# Minibinder replacements against a Lacticaseibacillus metal-binding protein

The target was a metal-binding protein from Lacticaseibacillus, possibly a single domain of it.

Target sequence: MLKWTIQELMKHDEQPLHFSTTLDVKDDLQDRDPEILDVSPIQVSGDVLYDRGDFLVSVNLTGTLVVPSTRSLKPVTMPQNFTFSEIYLTDEGHADQYEDGEILMPLEESELNLLPAVEDHLLLSIPMQVLTPEEAATGDMPAGDEWEVLAEDEYKKRTEEKKKADNPFAKLKGMFPDQDES

Starting minibinder, 74 residues: SPEVAVLVRADSLEEAARRIQARGVDAEVQSFVRQGLIVDRLVVRRGDEVVAFDYPHPPGKPNENAPIYIRILR

Predicted starting complex, target first:
């Protein structure tokens, strides 16, 4: 359970409220990111401290996400083990008391619910580049029996070397057409 | 020759996909959100082989096209 009344949480001004639970959030995450192929049960643990009118929250998440490789679309299993911290403000005027690196959340309800924060951080944990272990180890661009993909610098390098090999007596640039579509 | 090199430069990924399709290669564009960015994904398929190219951008700012060189062997 990740939801408490403000009244209960305010009792934790010297000793934090500790929590530990397991969440099934697969359907929620897949609704927001349809590229997600699977989500394990998520282990959620942490604490809530009431401090000077605000709620200081620290959460540790462990579990597994499965998403497609950004190179080949093959499934990639991604273990997740990380911590996030958020400060829930009871008064917008308190924001000036905190440093720029802290995540400040408005608390406009009579209950604190951490489920949205957990789901948000799981989604943010998916990196922009996702590779299988094989893809990460080789570093090669994708290729198949009938096609090959080259980065722009490699294409230019091969084109430059071809021009040198074909015309030893002339300046290189502009002597040969670039390979291009059409 | 068993090889054809394809360079795609277009104002949008949808146009790039159409140019690849015109060469007889299956291509499509997908979009999703990740880490607050819109990710436009160009997927190119031939037989069992799949390659994807992700072009993330902030909402409201169109992608700049990156040249993609696809060499198609016969």
């Amino acid at each position: 359970m990740l939801k408490w009344t403000i009244q209960e949480l305010m009792k934790h001004d010297e000793q934090p409220l500790h929590f530990s639970t397991t969440l099934d959030v697969k359907d929620d995450l897949q609704d927001r990111d349809p590229e997600i192929l699977d989500v394990s049960p998520i282990q959620v643990s942490g604490d809530v401290l009431y401090d000077r009118g605000d709620f200081l929250v620290s959460v540790n998440l462990t579990g597994t996400l499965v998403v497609p490789s950004t190179r080949s679309l093959k499934p990639v299993t991604m273990p997740q083990n990380f911590t996030f911290s958020e400060i829930y403000l009871t008064d917008e005027g308190h924001a000036d008391q905190y440093e720029d690196g802290e995540i400040l959340m408005p608390l406009e309800e009579s209950e604190l619910n951490l489920l949205p924060a957990v789901e948000d951080h799981l989604l943010l944990s998916i990196p922009m580049q996702v590779l299988t272990p094989e893809e990460a180890a080789t570093g090669d661009m994708p290729a198949g029996d009938e096609w090959e993909v080259l980065a722009e610098d490699e294409y230019k390098k091969r084109t430059e070397e071809k021009k040198k090999a074909d015309n030893p007596f002339a300046k290189l640039k502009g002597m040969f057409p670039d390979q291009d579509e059409s | 020759s068993p090889e054809v090199a394809v360079l795609v430069r277009a104002d949008s990924l949808e146009e790039a996909a159409r140019r690849i399709q015109a060469r007889g290669v299956d291509a499509e564009v997908q979009s999703f959100v990740r880490q607050g960015l819109i990710v436009d994904r160009l997927v190119v398929r031939r037989g069992d082989e799949v390659v994807a190219f992700d072009y993330p951008h902030p909402p409201g700012k169109p992608n700049e096209n990156a040249p993609i060189y696809i060499r198609i062997l016969r």

The site included an acidic patch at target Asp33 and Glu35, a largely nonpolar stretch from Leu124 to Met128, the segment from Thr70 to Leu73, and a strand running from Trp147 to Ala151. All structures and outcomes here were computed, and none was confirmed by experiment. Each design was built on the best one so far, called the incumbent, and compared with it. Replacements always refer to the binder.

## 1. R34P

R34P was expected to weaken binding greatly. Binder Arg34, in the second strand, had formed a salt bridge with target Asp33 and lain against Ile126 and Met128. With proline, no reliable complex emerged. Proline lacks both the charge and the reach of arginine and fits strands poorly, any of which could have contributed. The starting design stayed the incumbent.

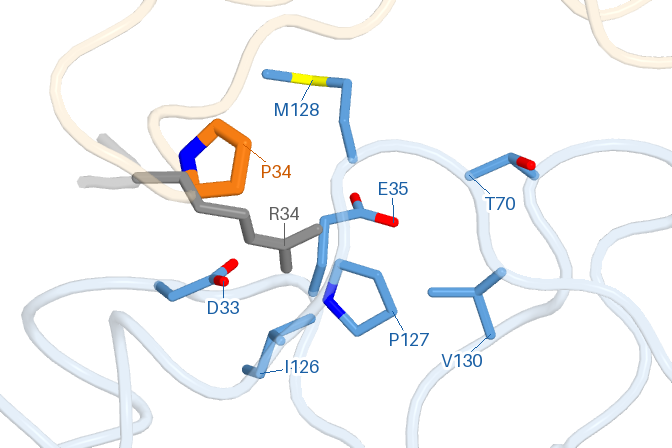
R34P near target Asp33, Ile126 and Met128, with the old side chain gray, the new one orange and target residues blue. Throughout, dashed lines are the polar contacts of just the one model drawn; the discussion ignores those that don't recur across predictions.

## 2. L7F

In the L7F mutant, predicted binding was essentially preserved. Neither leucine nor phenylalanine at this position in the binder's first strand touched the target consistently, so the ring apparently had little to offer. It was not kept.

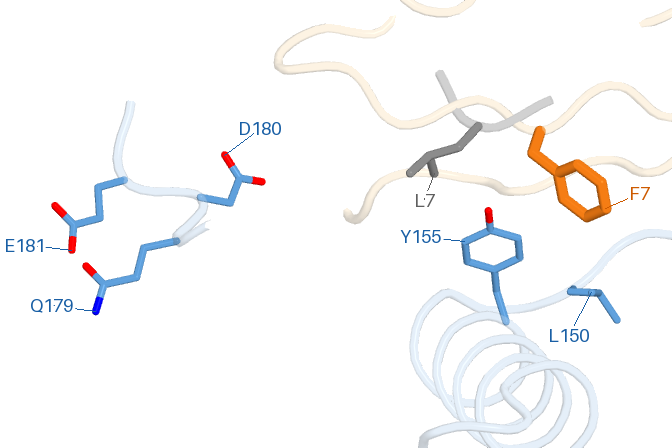
L7F with target Leu150, Tyr155 and Gln179 to Glu181.

## 3. Y69S and L73F

Modelled affinity after Y69S and L73F was about unchanged. Both lay in the binder's fifth strand. Tyr69 had made a backbone hydrogen bond with target Leu150 and touched Glu152 and Tyr155; serine kept only the Tyr155 contact. Binder Phe73 retained leucine's backbone bond to target Glu146 and also reached Trp147 and Glu148, while binder Glu49 gained a hydrogen bond to Trp147. Gains and losses may have cancelled, and neither replacement was retained.

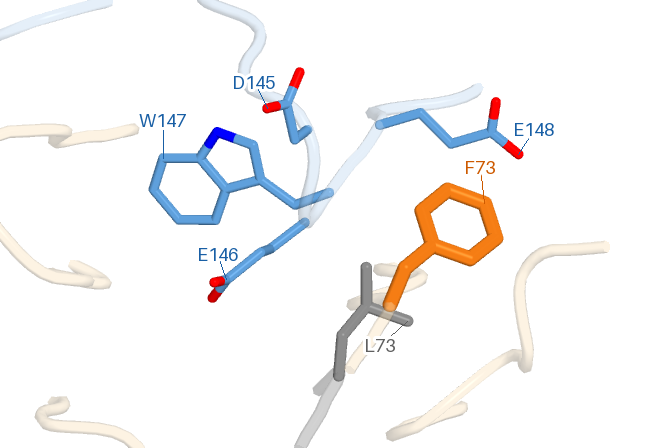
L73F beside target Asp145 to Glu148.

## 4. L7I and R23V

With the incumbent as the baseline, L7I and R23V left predicted affinity roughly level. Binder Ile7 met target Tyr155, which leucine had not steadily done. In the binder's helix, Arg23 had only grazed target Glu181 and Ser182, and valine made no lasting contact. These changes seemed peripheral, and both were dropped.

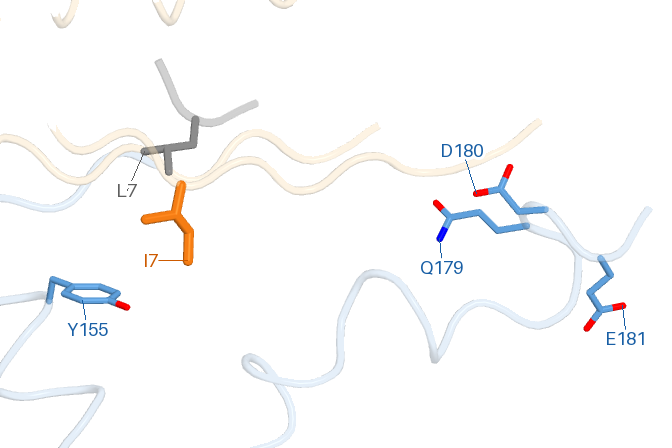
L7I with target Tyr155 and Gln179 to Glu181.

## 5. R34W and Q35R

The form carrying R34W and Q35R was predicted to grip the target far less tightly. Tryptophan could not reproduce binder Arg34's salt bridge with target Asp33. Binder Gln35, in the adjoining loop, had hydrogen-bonded to the backbone of target Leu124 and Ile126, an arrangement that the longer, charged arginine might not match. No dependable binding arrangement was found, and the two effects could not be separated. The pair was discarded.

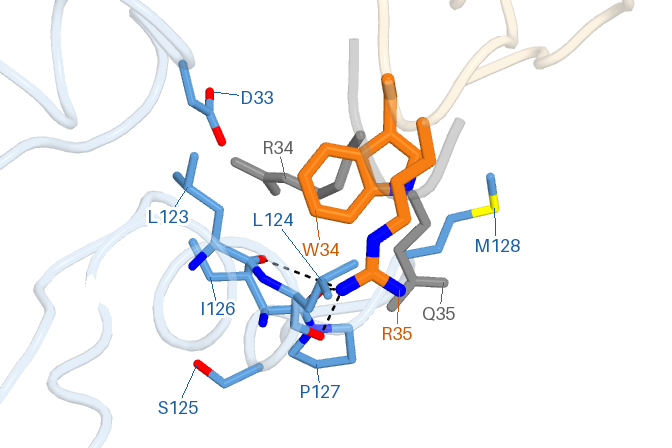
R34W and Q35R with target Asp33 and Leu123 to Met128.

## 6. R71L

In a word, the prediction for R71L was better. Binder Arg71 had made a backbone hydrogen bond and a salt bridge with target Glu148, but also sat near the like charge of target Arg158. Leucine gave up those interactions and lay against target Trp147. Binder Ala5 reached target Tyr155, and binder Arg46 and Glu49 gained hydrogen bonds to the Glu146 backbone and to Trp147, respectively.

Binder Tyr69 also lost its backbone bond to target Leu150, which passed to binder Ile70. This suggested that the fifth strand had slid by one residue along its partner. That new pairing, along with relief of charge repulsion, may explain the gain. The R71L design became the incumbent.

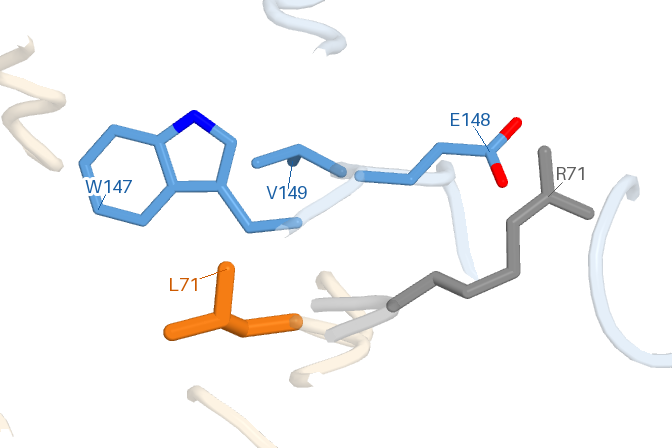
R71L with target Trp147, Glu148 and Val149, the old binder superimposed on the new pose.

## 7. Y69E and I70Y

Y69E with I70Y was expected to strengthen binding. Binder Tyr69 had by now rested against target Met141, Val149 and Ala151; glutamate kept the Val149 contact and formed a salt bridge with target Arg71. Binder Tyr70 preserved isoleucine's backbone bond to target Leu150 and its contact with Tyr155, and extended to Glu152. Charge pairing and a broader aromatic surface were both plausible contributors, though neither was tested alone. Both replacements entered the incumbent.

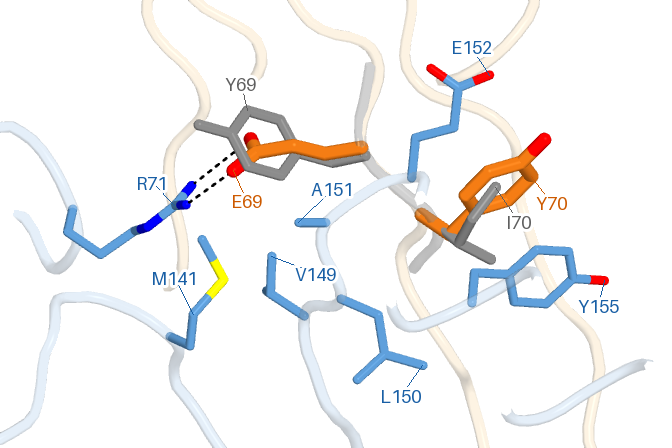
I70Y and Y69E among target Arg71, Met141, Val149 to Glu152 and Tyr155.

## 8. E49M and Y70F

In the mutant with E49M and Y70F, computed binding was diminished. Methionine at position 49, in the binder's fourth strand, still touched target Trp147 but lost glutamate's hydrogen bond to it. Binder Phe70 kept tyrosine's contacts with target Leu150, Glu152 and Tyr155. The salt bridge from binder Glu69 to target Arg71 also disappeared. The lost polar interactions may have mattered, but the decline could not be assigned to either replacement, and neither was kept.

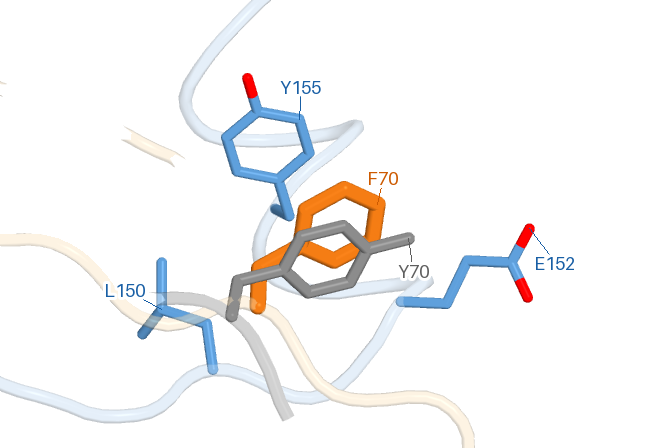
Y70F beside target Leu150, Glu152 and Tyr155.

## 9. V44P and I68G

Predicted affinity after V44P and I68G was sharply reduced. Binder Val44, in the third strand, had touched target Trp147. Binder Ile68, in the loop before the fifth strand, had lain against target Glu152 and shared a backbone hydrogen bond with it. The variant gave no trustworthy complex. Proline removes a backbone hydrogen-bond donor and glycine adds flexibility, so either could have unsettled the binder's sheet. The incumbent stood.

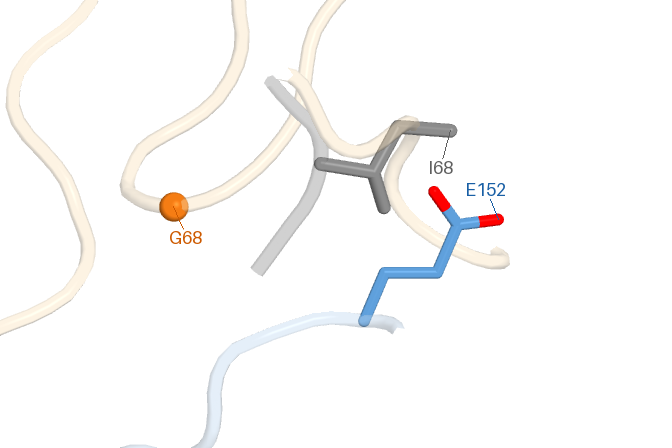
I68G near target Glu152, the variant superimposed on the earlier design's pose.

## 10. P56F

Relative to the incumbent, P56F lowered modelled affinity substantially. Like proline, phenylalanine at this position in the binder's fourth strand touched target Met128. Elsewhere, binder Glu49 lost its hydrogen bond to target Trp147, and binder Glu69 its salt bridge with target Arg71. The larger ring or the loss of proline's rigidity may have shifted the fit, although the local contact did not explain so large a drop. Proline was retained.

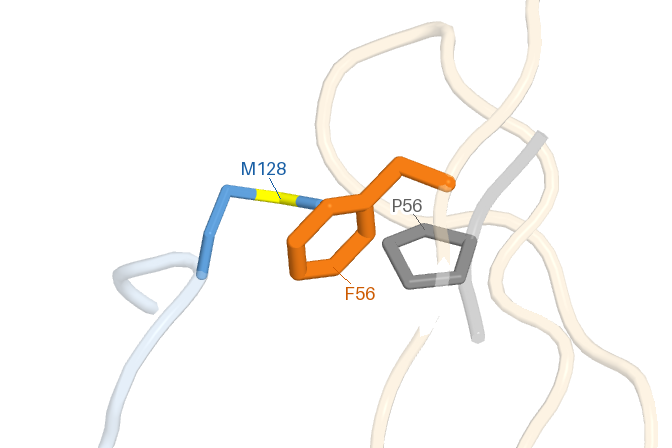
P56F beside target Met128.

## 11. I68V

The I68V form was predicted to hold the target about as tightly. Binder Val68 kept both the backbone hydrogen bond and the contact with target Glu152, suggesting that isoleucine's extra carbon added little. The incumbent kept isoleucine.

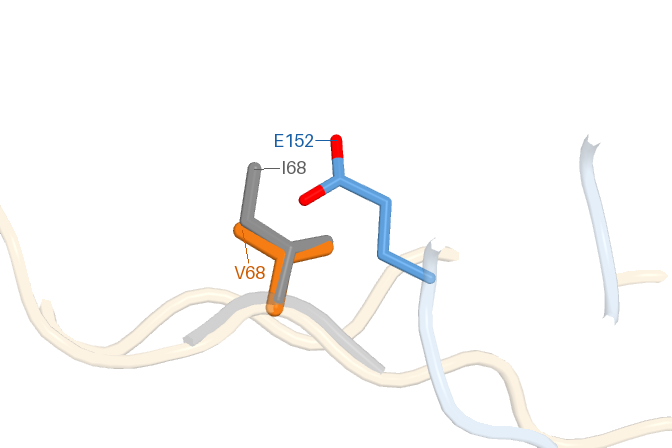
I68V beside target Glu152.

## 12. V51M

The computed verdict on V51M was, in short, worse. Binder Val51, in the fourth strand, had rested against target Trp147; methionine did too, and also reached Pro142 and Val149. The added contacts did not account for the decline. Possibly the compact, branched valine supported the strand better than a long, flexible side chain. Methionine was not adopted.

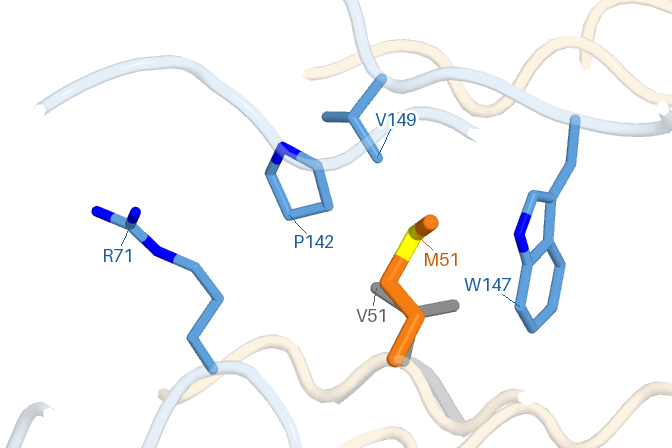
V51M among target Arg71, Pro142, Trp147 and Val149.

## 13. A52Y and L71Y

The expectation for A52Y with L71Y was much weaker binding. Binder Ala52, in the fourth strand, had hydrogen-bonded through its backbone to target Arg71 and touched target Leu73. Binder Leu71 had only brushed target Trp147 to Val149. With both tyrosines, the complex could not be modelled with confidence. Crowding where the backbones approached closely was one possibility, but neither position was isolated. Both replacements were set aside.

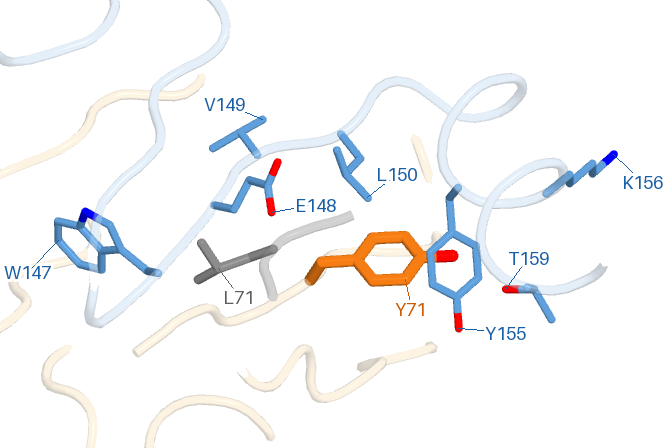
L71Y with target Trp147 to Leu150 and Tyr155, the variant superimposed on the earlier design's pose.

## 14. D54Q

In the D54Q mutant, predicted binding was enhanced. Aspartate and glutamine at this position in the binder's fourth strand both touched target Thr70, so the contacts left the gain unexplained. A neutral amide may have been easier to bury than a carboxylate, and glutamine generally suits strands better. D54Q joined the incumbent.

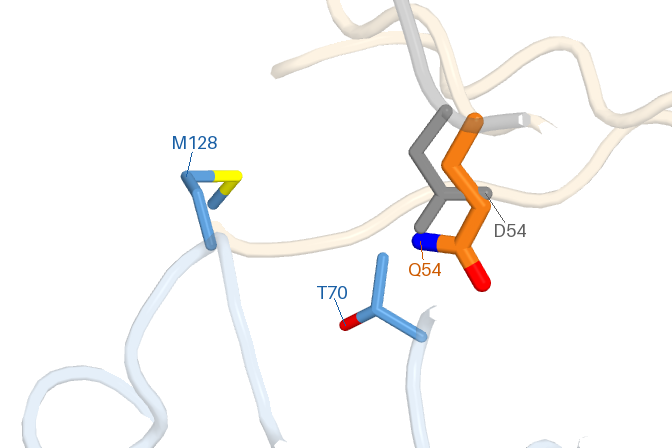
D54Q near target Thr70 and Met128.

## 15. R41A

Computed affinity after R41A was reduced. Binder Arg41, in the third strand, had formed a salt bridge with target Glu35 and lain against target Leu73, whereas alanine made no stable contact. Binder Gln35 also lost touch with target Met128, while binder Val51 reached target Pro142. Arginine probably earned its place through both charge and length, and it stayed.

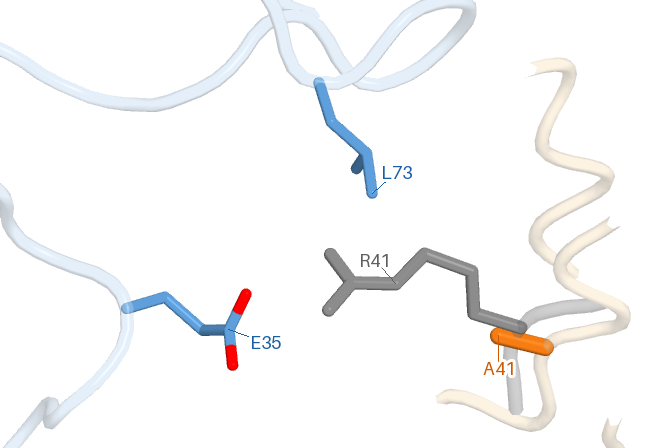
R41A with target Glu35 and Leu73.

## 16. R46F

Against the incumbent, R46F kept predicted affinity near baseline. Binder Arg46, also in the third strand, had made a salt bridge and a hydrogen bond with target Glu146 and touched Trp147. Phenylalanine kept only the Trp147 contact. Binder Val44 and Leu73 lost contact with that tryptophan, and binder Arg74 lost a hydrogen bond to target Gly144 while settling against Glu148. Aromatic contact may have compensated, or the salt bridge may have contributed little. R46F was not carried forward.

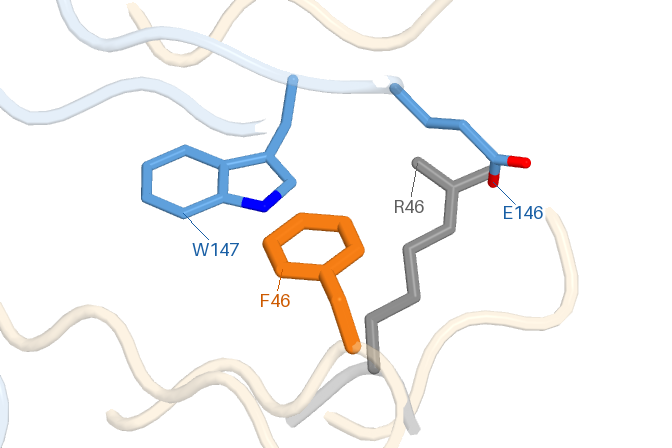
R46F beside target Glu146 and Trp147.

## The resulting binder

The best overall was design 14, carrying D54Q, Y69E, I70Y and R71L. It was predicted to bind far better than the starting design, with a confidently modelled interface.

Final sequence: SPEVAVLVRADSLEEAARRIQARGVDAEVQSFVRQGLIVDRLVVRRGDEVVAFQYPHPPGKPNENAPIEYLILR

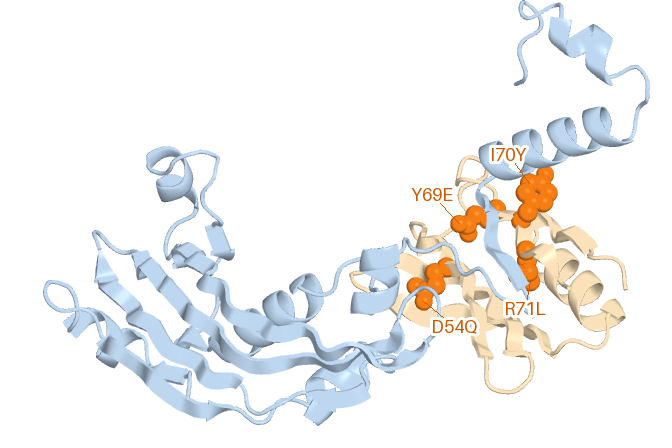
The final complex, with the target pale blue, the binder pale orange and side chains differing from the start as orange spheres.

## What the target favored

The predictions favored a binder strand paired with the target's edge, through backbone bonds from binder Ile68, Tyr70, Ile72 and Arg74 to target Glu152, Leu150, Glu148 and Glu146, respectively. Along that strand, they preferred leucine to arginine at 71 and accepted isoleucine or valine at 68. Glutamate at 69, facing target Arg71, and tyrosine at 70, against target Tyr155, were favored as a pair.

Elsewhere, the predictions favored binder Arg34 and Arg41 opposite target Asp33 and Glu35, and neutral glutamine at 54 beside target Thr70. Compact side chains suited binder positions 51 and 56, with valine against target Trp147 and proline against Met128. Binder Gln35 and Ala52 supplied further hydrogen bonds, though neither was varied alone. Positions 7 and 46 tolerated the replacements tried.

The changes to avoid, by these predictions, were proline at 34, alanine at 41 and larger side chains at 51 or 56, along with the pairs R34W/Q35R, V44P/I68G, E49M/Y70F and A52Y/L71Y. Additional contacts alone were no assurance of tighter predicted binding.